# A helical minibinder against a Paenibacillus nitroreductase

A loop tyrosine is the landmark of this site on a nitroreductase domain-containing protein from Paenibacillus. Around it lie a phenylalanine, a tryptophan and a group of arginines.

Target: MNHREESKNLFQTRKSHRKFDKSKPIPQATLDNILTDALRAPSWANTQPWEVFVATGGTLEAVREAYLAAFDRSEPYHTDVPVPKEWPEYMQERSVRNSIHMFECMGINREDEKARELNRRNNISFFDGTALVIICQERSLTDWSTMDLGTFAGYLVLAAEYHHVQSVPAFNSIAYPQILREKLSIPDHLIIRSGVVLGYAVEDSPYNEHTSDREALHQMVHFLN

Starting binder: MKTLNQQIRDLLLEAVDKFASGEKSKKELMDELENNPVFKDNGISRKEILEQFYYHLFAEYGK

Folding the sequences together gives this model.
């Protein structure tokens, strides 16, 4: 983190971390506070369309073990909803630039297949995180409610930061949805939309050095007065 | 000896890297994969190949 003359707020400090200390569980009281704060997320008509499943302890370890076994068998990924297909060229360029910088920070050469496979395993094992938050919605809901789940996820990562817990929203966390349904008792009428890993980051890990950049304010925001 | 799933995964990972580097277009890669015996002889449709390609592309480069 950059040392400045002024303190940083939550929006400046919150970043994704991709290596957590598996030996440091999050106290239940802290998880309760994080989730209570995240539940303050606004929603259309206050419908609060998120249904949230949190795995810790033995349940999370069972999920992690099953994910790694599926990965080791090269079982294909699957999600309840389509993943992004193609982005416009300017967004694709942002994604590629971010990925390159992330691997540079991790010290992973693109041609080093062994290091890349270890990183894939790190993703599949939830980065050794100690809480897995699975965010679901009813299948019948539209994009308006999907937007509300994104609002909840945003509140969640900031609430975690406020309580000194690190986080990462992660694609691989929802890549084996039948394992999640079985181990977390998630009913079939719910779409598994997204997952967030929580934990205490390993401070000196190169997996935690990357901070994603942002486009300039005037490129993203159009003030009309 | 690689299992069918391992063969599929290895081909998809290779294709994703060629696409990301700009070596080949998505169309070229889908044509090649659709005609590869691993997919063709096991009844794996172009639609299924494309779906799995996007999962791997997103996992590798969309973090």
């Amino acid at each position: 983190m950059n040392h400045r003359e002024e303190s940083k707020n939550l929006f400046q400090t919150r970043k994704s971390h991709r290596k957590f200390d598996k030996s440091k569980p999050i106290p239940q009281a802290t998880l309760d506070n994080i989730l209570t704060d995240a539940l303050r997320a606004p929603s259309w008509a206050n419908t609060q369309p998120w249904e949230v499943f949190v795995a810790t302890g033995g349940t999370l370890e069972a999920v992690r073990e099953a994910y790694l076994a599926a990965f080791d068998r090269s079982e294909p990924y699957h999600t309840d909803v389509p993943v992004p297909k193609e982005w416009p060229e300017y967004m694709q360029e942002r994604s590629v630039r971010n990925s390159i910088h992330m691997f540079e920070c991790m010290g992973i050469n693109r041609e080093d297949e062994k290091a890349r496979e270890l990183n894939r395993r790190n993703n599949i094992s939830f980065f050794d995180g100690t809480a897995l938050v699975i965010i679901c919605q009813e299948r019948s809901l539209t994009d308006w409610s999907t937007m509300d789940l994104g609002t909840f996820a945003g509140y969640l990562v900031l609430a975690a930061e406020y309580h000194h817990v690190q986080s990462v929203p992660a694609f691989n966390s929802i890549a084996y949805p039948q394992i999640l349904r079985e181990k977390l008792s998630i009913p079939d009428h719910l779409i598994i939309r997204s997952g967030v890993v929580l934990g205490y980051a390993v401070e000196d890990s190169p997996y935690n050095e990357h901070t994603s950049d942002r486009e300039a304010l005037h490129q993203m925001v159009h003030f009309l007065n | 000896m690689k299992t069918l799933n391992q063969q599929i995964r290895d081909l998809l990972l290779e294709a994703v890297d060629k696409f990301a580097s700009g070596e080949k277009s998505k169309k070229e890669l889908m044509d090649e994969l659709e005609n590869n015996p691993v997919f063709k002889d096991n009844g794996i449709s172009r639609k299924e190949i494309l779906e799995q390609f996007y999962y791997h592309l997103f996992a590798e480069y969309g973090k």

All structures and changes in affinity here come from computation, not experiment.

That tyrosine is target Tyr77. The 63-residue binder lays helix 4 against it and target Phe171, while helix 1 reaches target Ser74, Arg116 and Arg120. Each design is compared with the reference, the best sequence so far, initially the starting binder.

## Helix 4 and the Tyr77 loop

With N5F/Y55E, predicted affinity falls. Binder Tyr55 lies against target Tyr77, His78, Thr79, Val83 and Phe171 and hydrogen-bonds to Thr79; glutamate keeps only Tyr77 and Val83. A charge may suit this partly nonpolar patch poorly, although binder Phe5, which spreads from target Ser74 to Glu75 and Pro76, could also contribute.

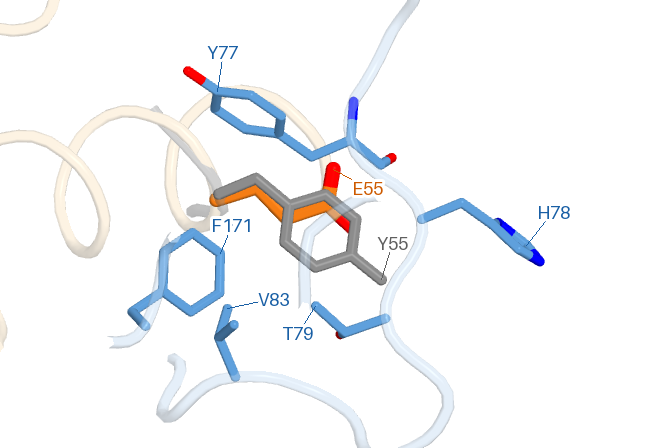
Y55E beside target Tyr77, Thr79, Val83 and Phe171, with the old side chain gray, the new one orange and target residues blue. Only one of the repeated predictions is pictured each time, with dashes for its possible hydrogen bonds; the text counts only contacts that most of the models share.

Q52V/Y54D/Y55N leaves predicted affinity about level. Binder Asn55 gives up most of the tyrosine's contacts but hydrogen-bonds to the target Tyr77 backbone, as binder Gln52 did before. Binder Val52 meets target Pro76, and binder Asp54 pairs with target Lys85. These gains may offset the losses, so the ring at 55 appears replaceable here.

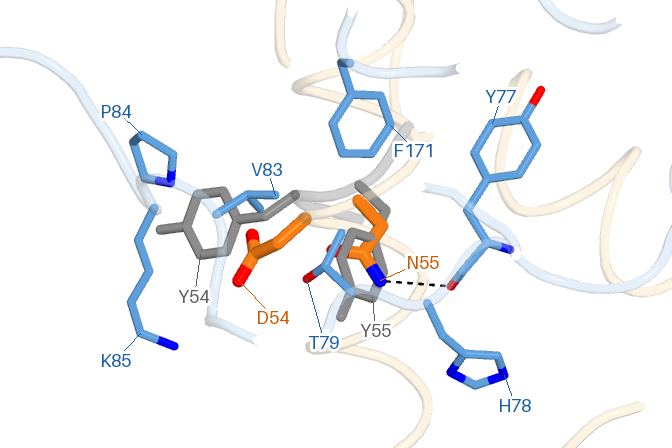
Y55N and Y54D near target Tyr77, Val83, Lys85 and Phe171.

## The binder's tail and helix 2

Predicted affinity rises with K47E/H56N/K63F, which becomes the reference. Binder Phe63 keeps the lysine's contact with target Met102, plausibly a better partner for a ring, and trades a backbone hydrogen bond to target Asn98 for one to Phe171. Binder position 56 still touches target Tyr77, and 47 has no steady partner before or after. The pose shifts too, bringing binder Arg9 onto target Tyr77, so no single edit can take the credit.

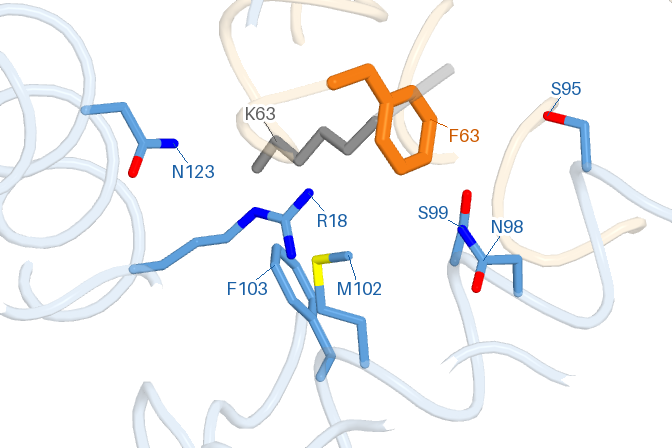
K63F among target Asn98, Ser99, Met102 and Phe103.

Adding K26A/E51A raises predicted affinity again, and both edits are carried forward. Binder Lys26 had hydrogen-bonded to the target Lys85 backbone; alanine rests against target Glu86 and bonds through its backbone to Gln92. Binder Ala51 keeps the glutamate's contact with target Val83. Trimming these long, charged side chains may let the surfaces settle together, as binder Lys27 also gains a backbone bond to target Glu86.

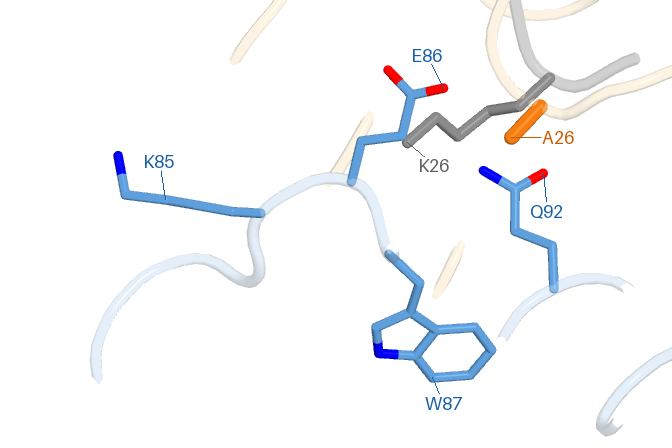
K26A beside target Lys85, Glu86, Trp87 and Gln92.

## The end of helix 4

F19H/A59L/G62A brings a large fall in predicted affinity. Binder Ala59 sits against target Tyr77 and Phe171, whereas leucine leaves both for Phe71, Arg120 and their neighbours. Binder Ala62 loses the glycine's backbone bond to target Arg18, and binder His19 only grazes target Gln92 and Val96, where phenylalanine made firm contact. Crowding near the end of the helix is a plausible cause.

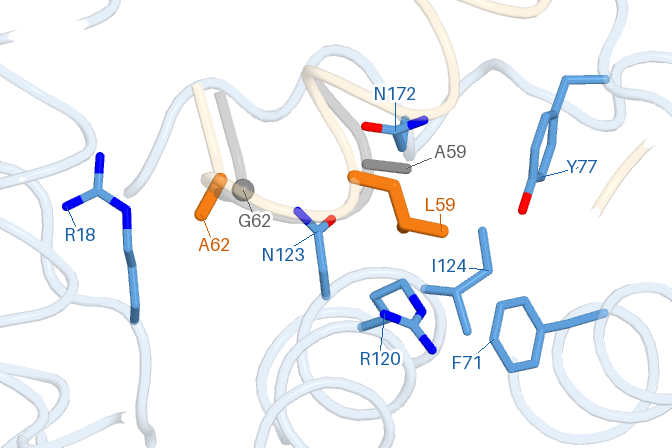
A59L and G62A amid target Arg18, Phe71, Tyr77, Arg120 and Asn172.

Under A51V/Y61W, predicted affinity falls steeply. Binder Tyr61 fits against target Ser99, Met102 and Phe103, with hydrogen bonds to Arg110 and Arg18. Tryptophan keeps only Ser99 of these and turns toward Ser95 and Val96, suggesting that the larger ring cannot use the same niche. Binder Val51 adds target Thr79, but its bulk may also carry a cost.

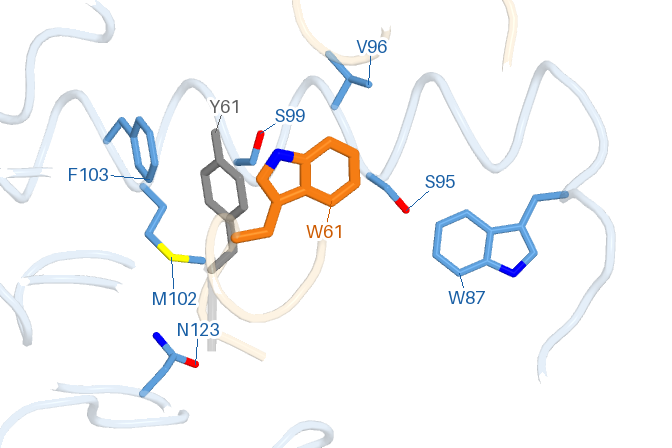
Y61W near target Ser95, Val96, Ser99, Met102 and Phe103.

## The loops from Ser74 to Trp87

R9M/L50F/Q52M lowers predicted affinity. Binder Arg9 and Gln52 hydrogen-bond to the backbone of target Glu75 and Tyr77 respectively; methionine side chains cannot stand in as donors, and neither finds a steady partner. Binder Phe50 retains the leucine's contacts with target Lys85 and Glu86. Since valine was tolerated at 52 earlier, the arginine is the likelier loss.

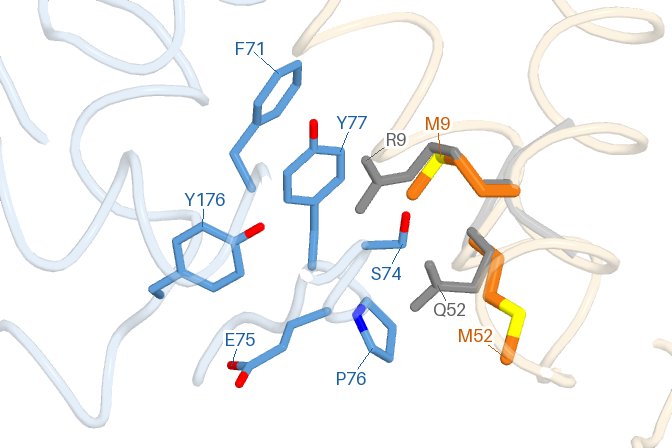
R9M and Q52M along target Ser74, Glu75, Pro76 and Tyr77.

Predicted affinity hardly moves with A26H/E47M, and the reference stays. Binder His26 still touches target Glu86 but drops the backbone bond to Gln92, while binder Met47 loses the glutamate's contact with target Val83. Neither lost interaction seems essential.

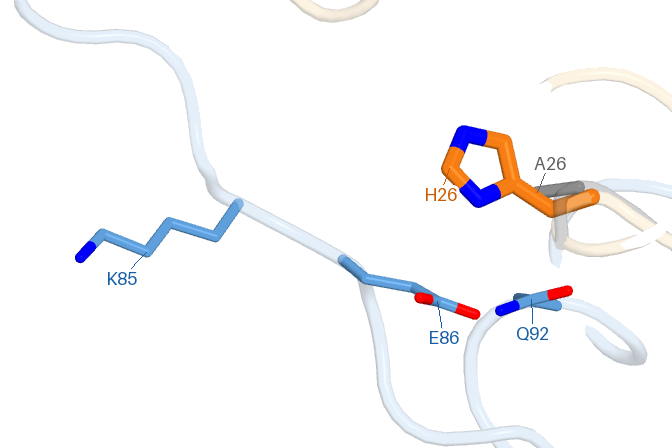
A26H next to target Lys85, Glu86 and Gln92.

## The arginine face and Phe171

For R9E/A59D/Y61D, predicted affinity falls sharply. The complex cannot be modelled reliably, so there are no new contacts to interpret. Carboxylates replace binder residues that touched target Tyr77, Phe171, Met102 and Phe103, and the cost of burying charge there is one possible explanation.

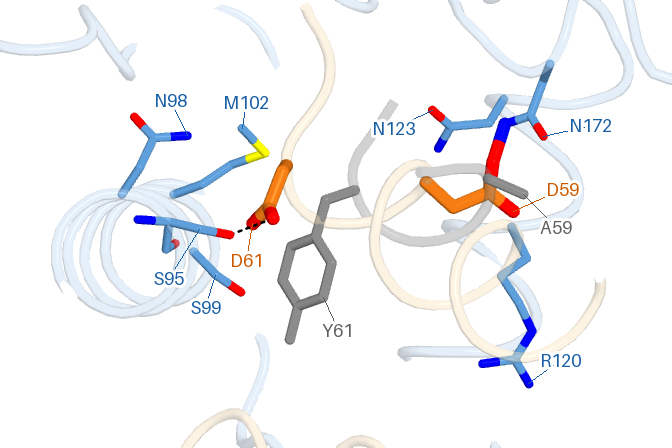
Y61D and A59D with target Ser99, Met102, Arg120, Asn123 and Asn172.

N56E/E60K/Y61A also sends predicted affinity far down. Binder Glu60 forms salt bridges with target Arg116 and Arg120; lysine loses both, probably facing repulsion, and keeps only Phe103. Binder Ala61 retains the backbone bond to target Arg18 but none of the ring's contacts. Binder position 56 stays on target Tyr77, so the other edits look more responsible.

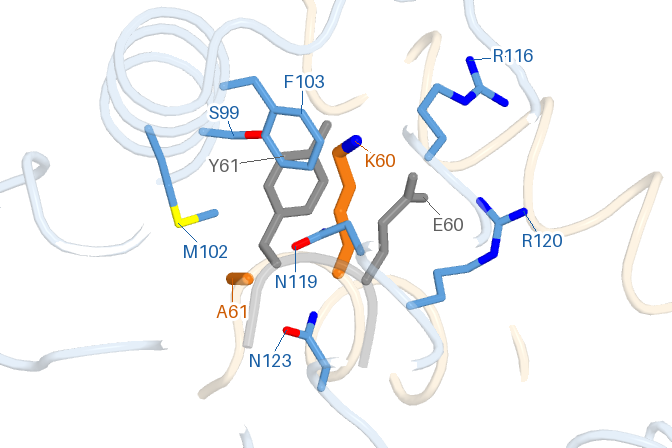
E60K and Y61A facing target Met102, Phe103, Arg116 and Arg120.

A large fall in predicted affinity follows Q52M/F58T/A59D. Binder Phe58 lies against target Trp87 and Phe171, and threonine holds neither. Binder Asp59 hydrogen-bonds to target Tyr77, Asn123 and Asn172 but loses Phe171, while binder Met52 merely brushes the loop that glutamine bonded to. The new polar bonds apparently cannot repay the lost nonpolar contact.

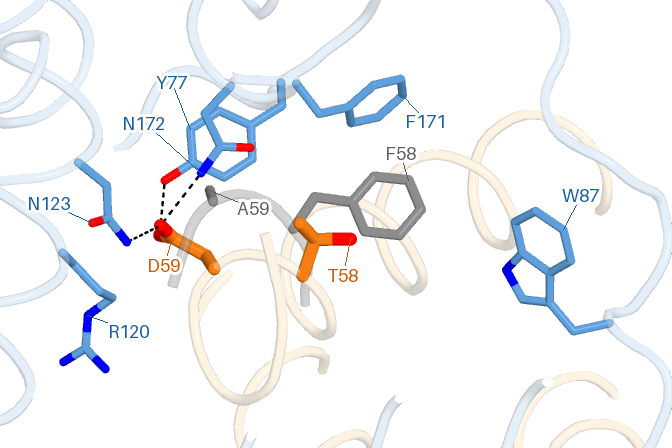
A59D and F58T near target Tyr77, Trp87, Asn123, Phe171 and Asn172.

## Helix 1 and the C-terminal loop

R9Y/D17E reduces predicted affinity. Binder Tyr9 keeps target Ser74 and hydrogen-bonds to Arg120, but lets go of Tyr77 and the Glu75 backbone. Binder Asp17 forms salt bridges with target Arg110 and Arg116, whereas glutamate pairs only with Arg110. Side-chain length may therefore matter here as well as charge.

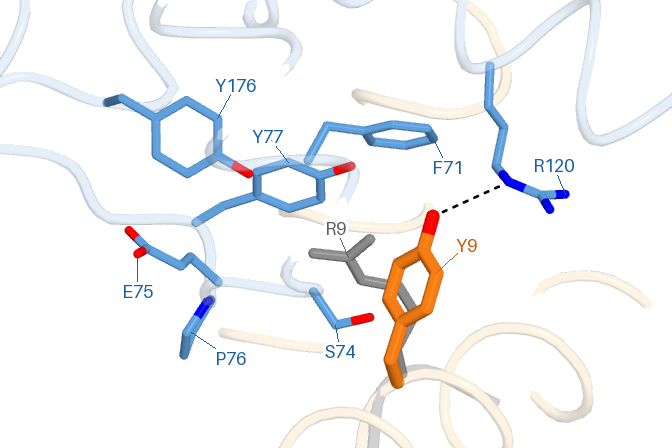
R9Y near target Ser74, Glu75, Tyr77 and Arg120.

With R9A/A20P/F63Y, predicted affinity again falls. Binder Pro20 sits more firmly than alanine on target Ile100 and Arg110, and binder Tyr63 adds hydrogen bonds to target Asn98 and Ser99. Binder Ala9, however, scarcely reaches target Ser74. Losing the arginine's hold on the loop may outweigh the gains, and proline could also strain helix 1.

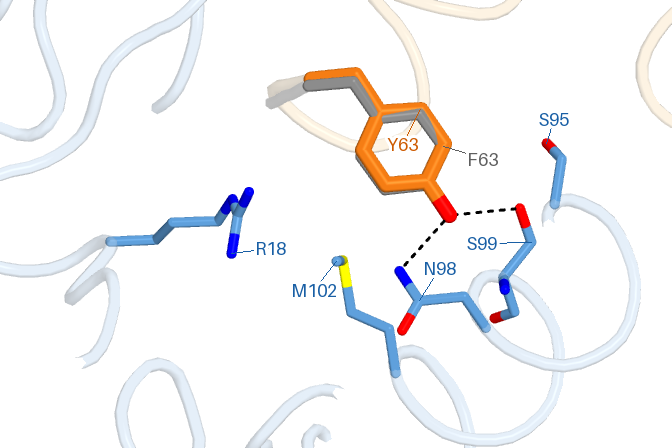
F63Y beside target Asn98, Ser99 and Met102.

Predicted affinity falls heavily with R9Y/Y54I/G62T. Binder Tyr9 again swaps the Tyr77 contact for target Arg120. Binder Tyr54 spans target Pro84 to Trp87 and bonds to the Trp87 backbone, while isoleucine reaches only Val83 and Lys85. Binder Thr62, like alanine before it, loses target Arg18. The fall exceeds that of the earlier R9Y design, which implicates 54, 62 or both.

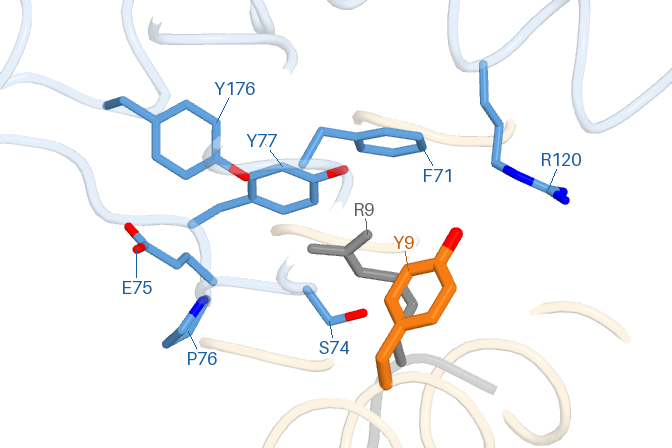
R9Y with target Phe71, Ser74, Glu75, Tyr77 and Arg120.

## Helix 4 beside Val83

A51W/A59E produces a steep fall in predicted affinity. Binder Trp51 extends beyond the alanine's partner, target Val83, to Tyr77, His78 and Thr79. Binder Glu59 leaves target Tyr77 and Phe171 for Arg120 and Asn172. The pose shifts, as if the helix could not seat the larger side chains.

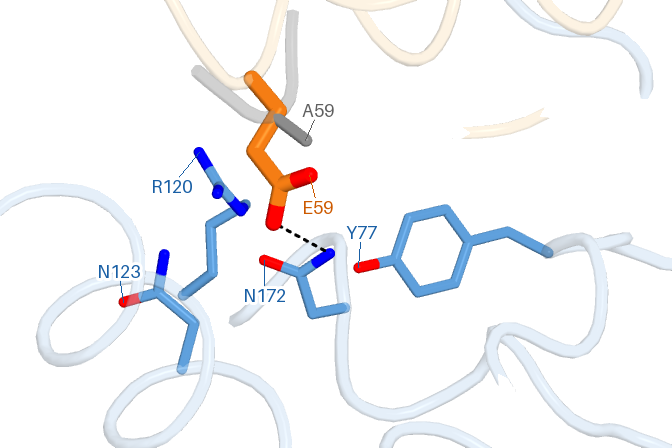
A59E near target Tyr77, Arg120, Asn123 and Asn172, with the old binder laid onto the new pose.

E47M/A51W lowers predicted affinity, though less severely. Binder Met47 again loses target Val83, and binder Trp51 touches only that valine, as alanine did. Because E47M appeared in a design that held level, the tryptophan is the likelier cause, perhaps by nudging binder Tyr54 off target Pro84.

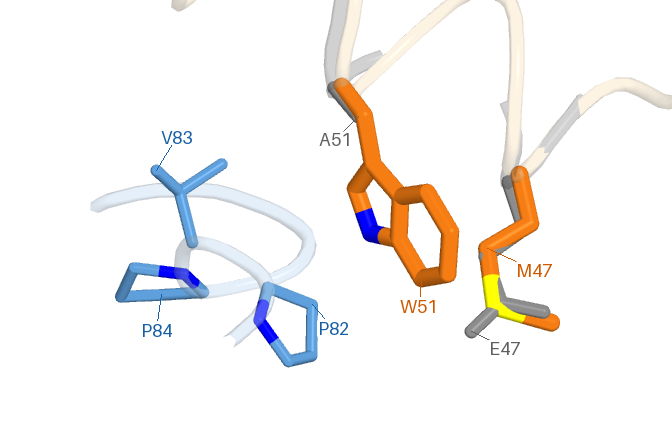
A51W and E47M beside target Pro82, Val83 and Pro84.

## The whole interface

The best design carries K26A/K47E/E51A/H56N/K63F. Its predicted affinity is far above that of the start, and its interface is modelled with confidence.

Final binder: MKTLNQQIRDLLLEAVDKFASGEKSAKELMDELENNPVFKDNGISREEILAQFYYNLFAEYGF

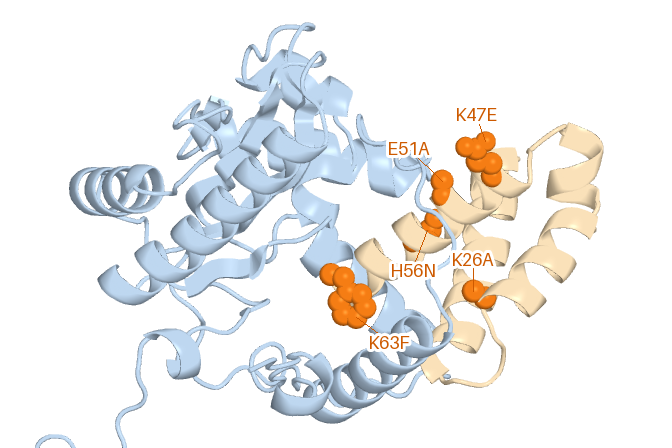
The final complex, with the target pale blue, the binder pale orange and side chains that differ from the start as orange spheres.

Because the edits came in groups, preferences at single positions remain inferences. The predictions favor a helix 4 that sets aromatic rings around small residues. Binder Phe58 covers target Trp87 and Phe171, Tyr61 fits by target Met102 and Phe103, and Phe63 also meets Met102. Binder Tyr54 and Tyr55 line the target's loops, although polar replacements were tolerated together in the starting pose. Alanine is favored at binder 51 and 59, and glycine at 62.

Charge is favored where it has a specific partner: binder Arg9 at the target Glu75 backbone and Tyr77, and binder Asp17 and Glu60 opposite the target's arginines. Binder 26 and 47 appear more forgiving. The changes to avoid are bulk at 51, 59 or 62, a carboxylate at 59, a positive charge at 60, and replacement of Arg9 or Tyr61, even when the substitute makes new contacts.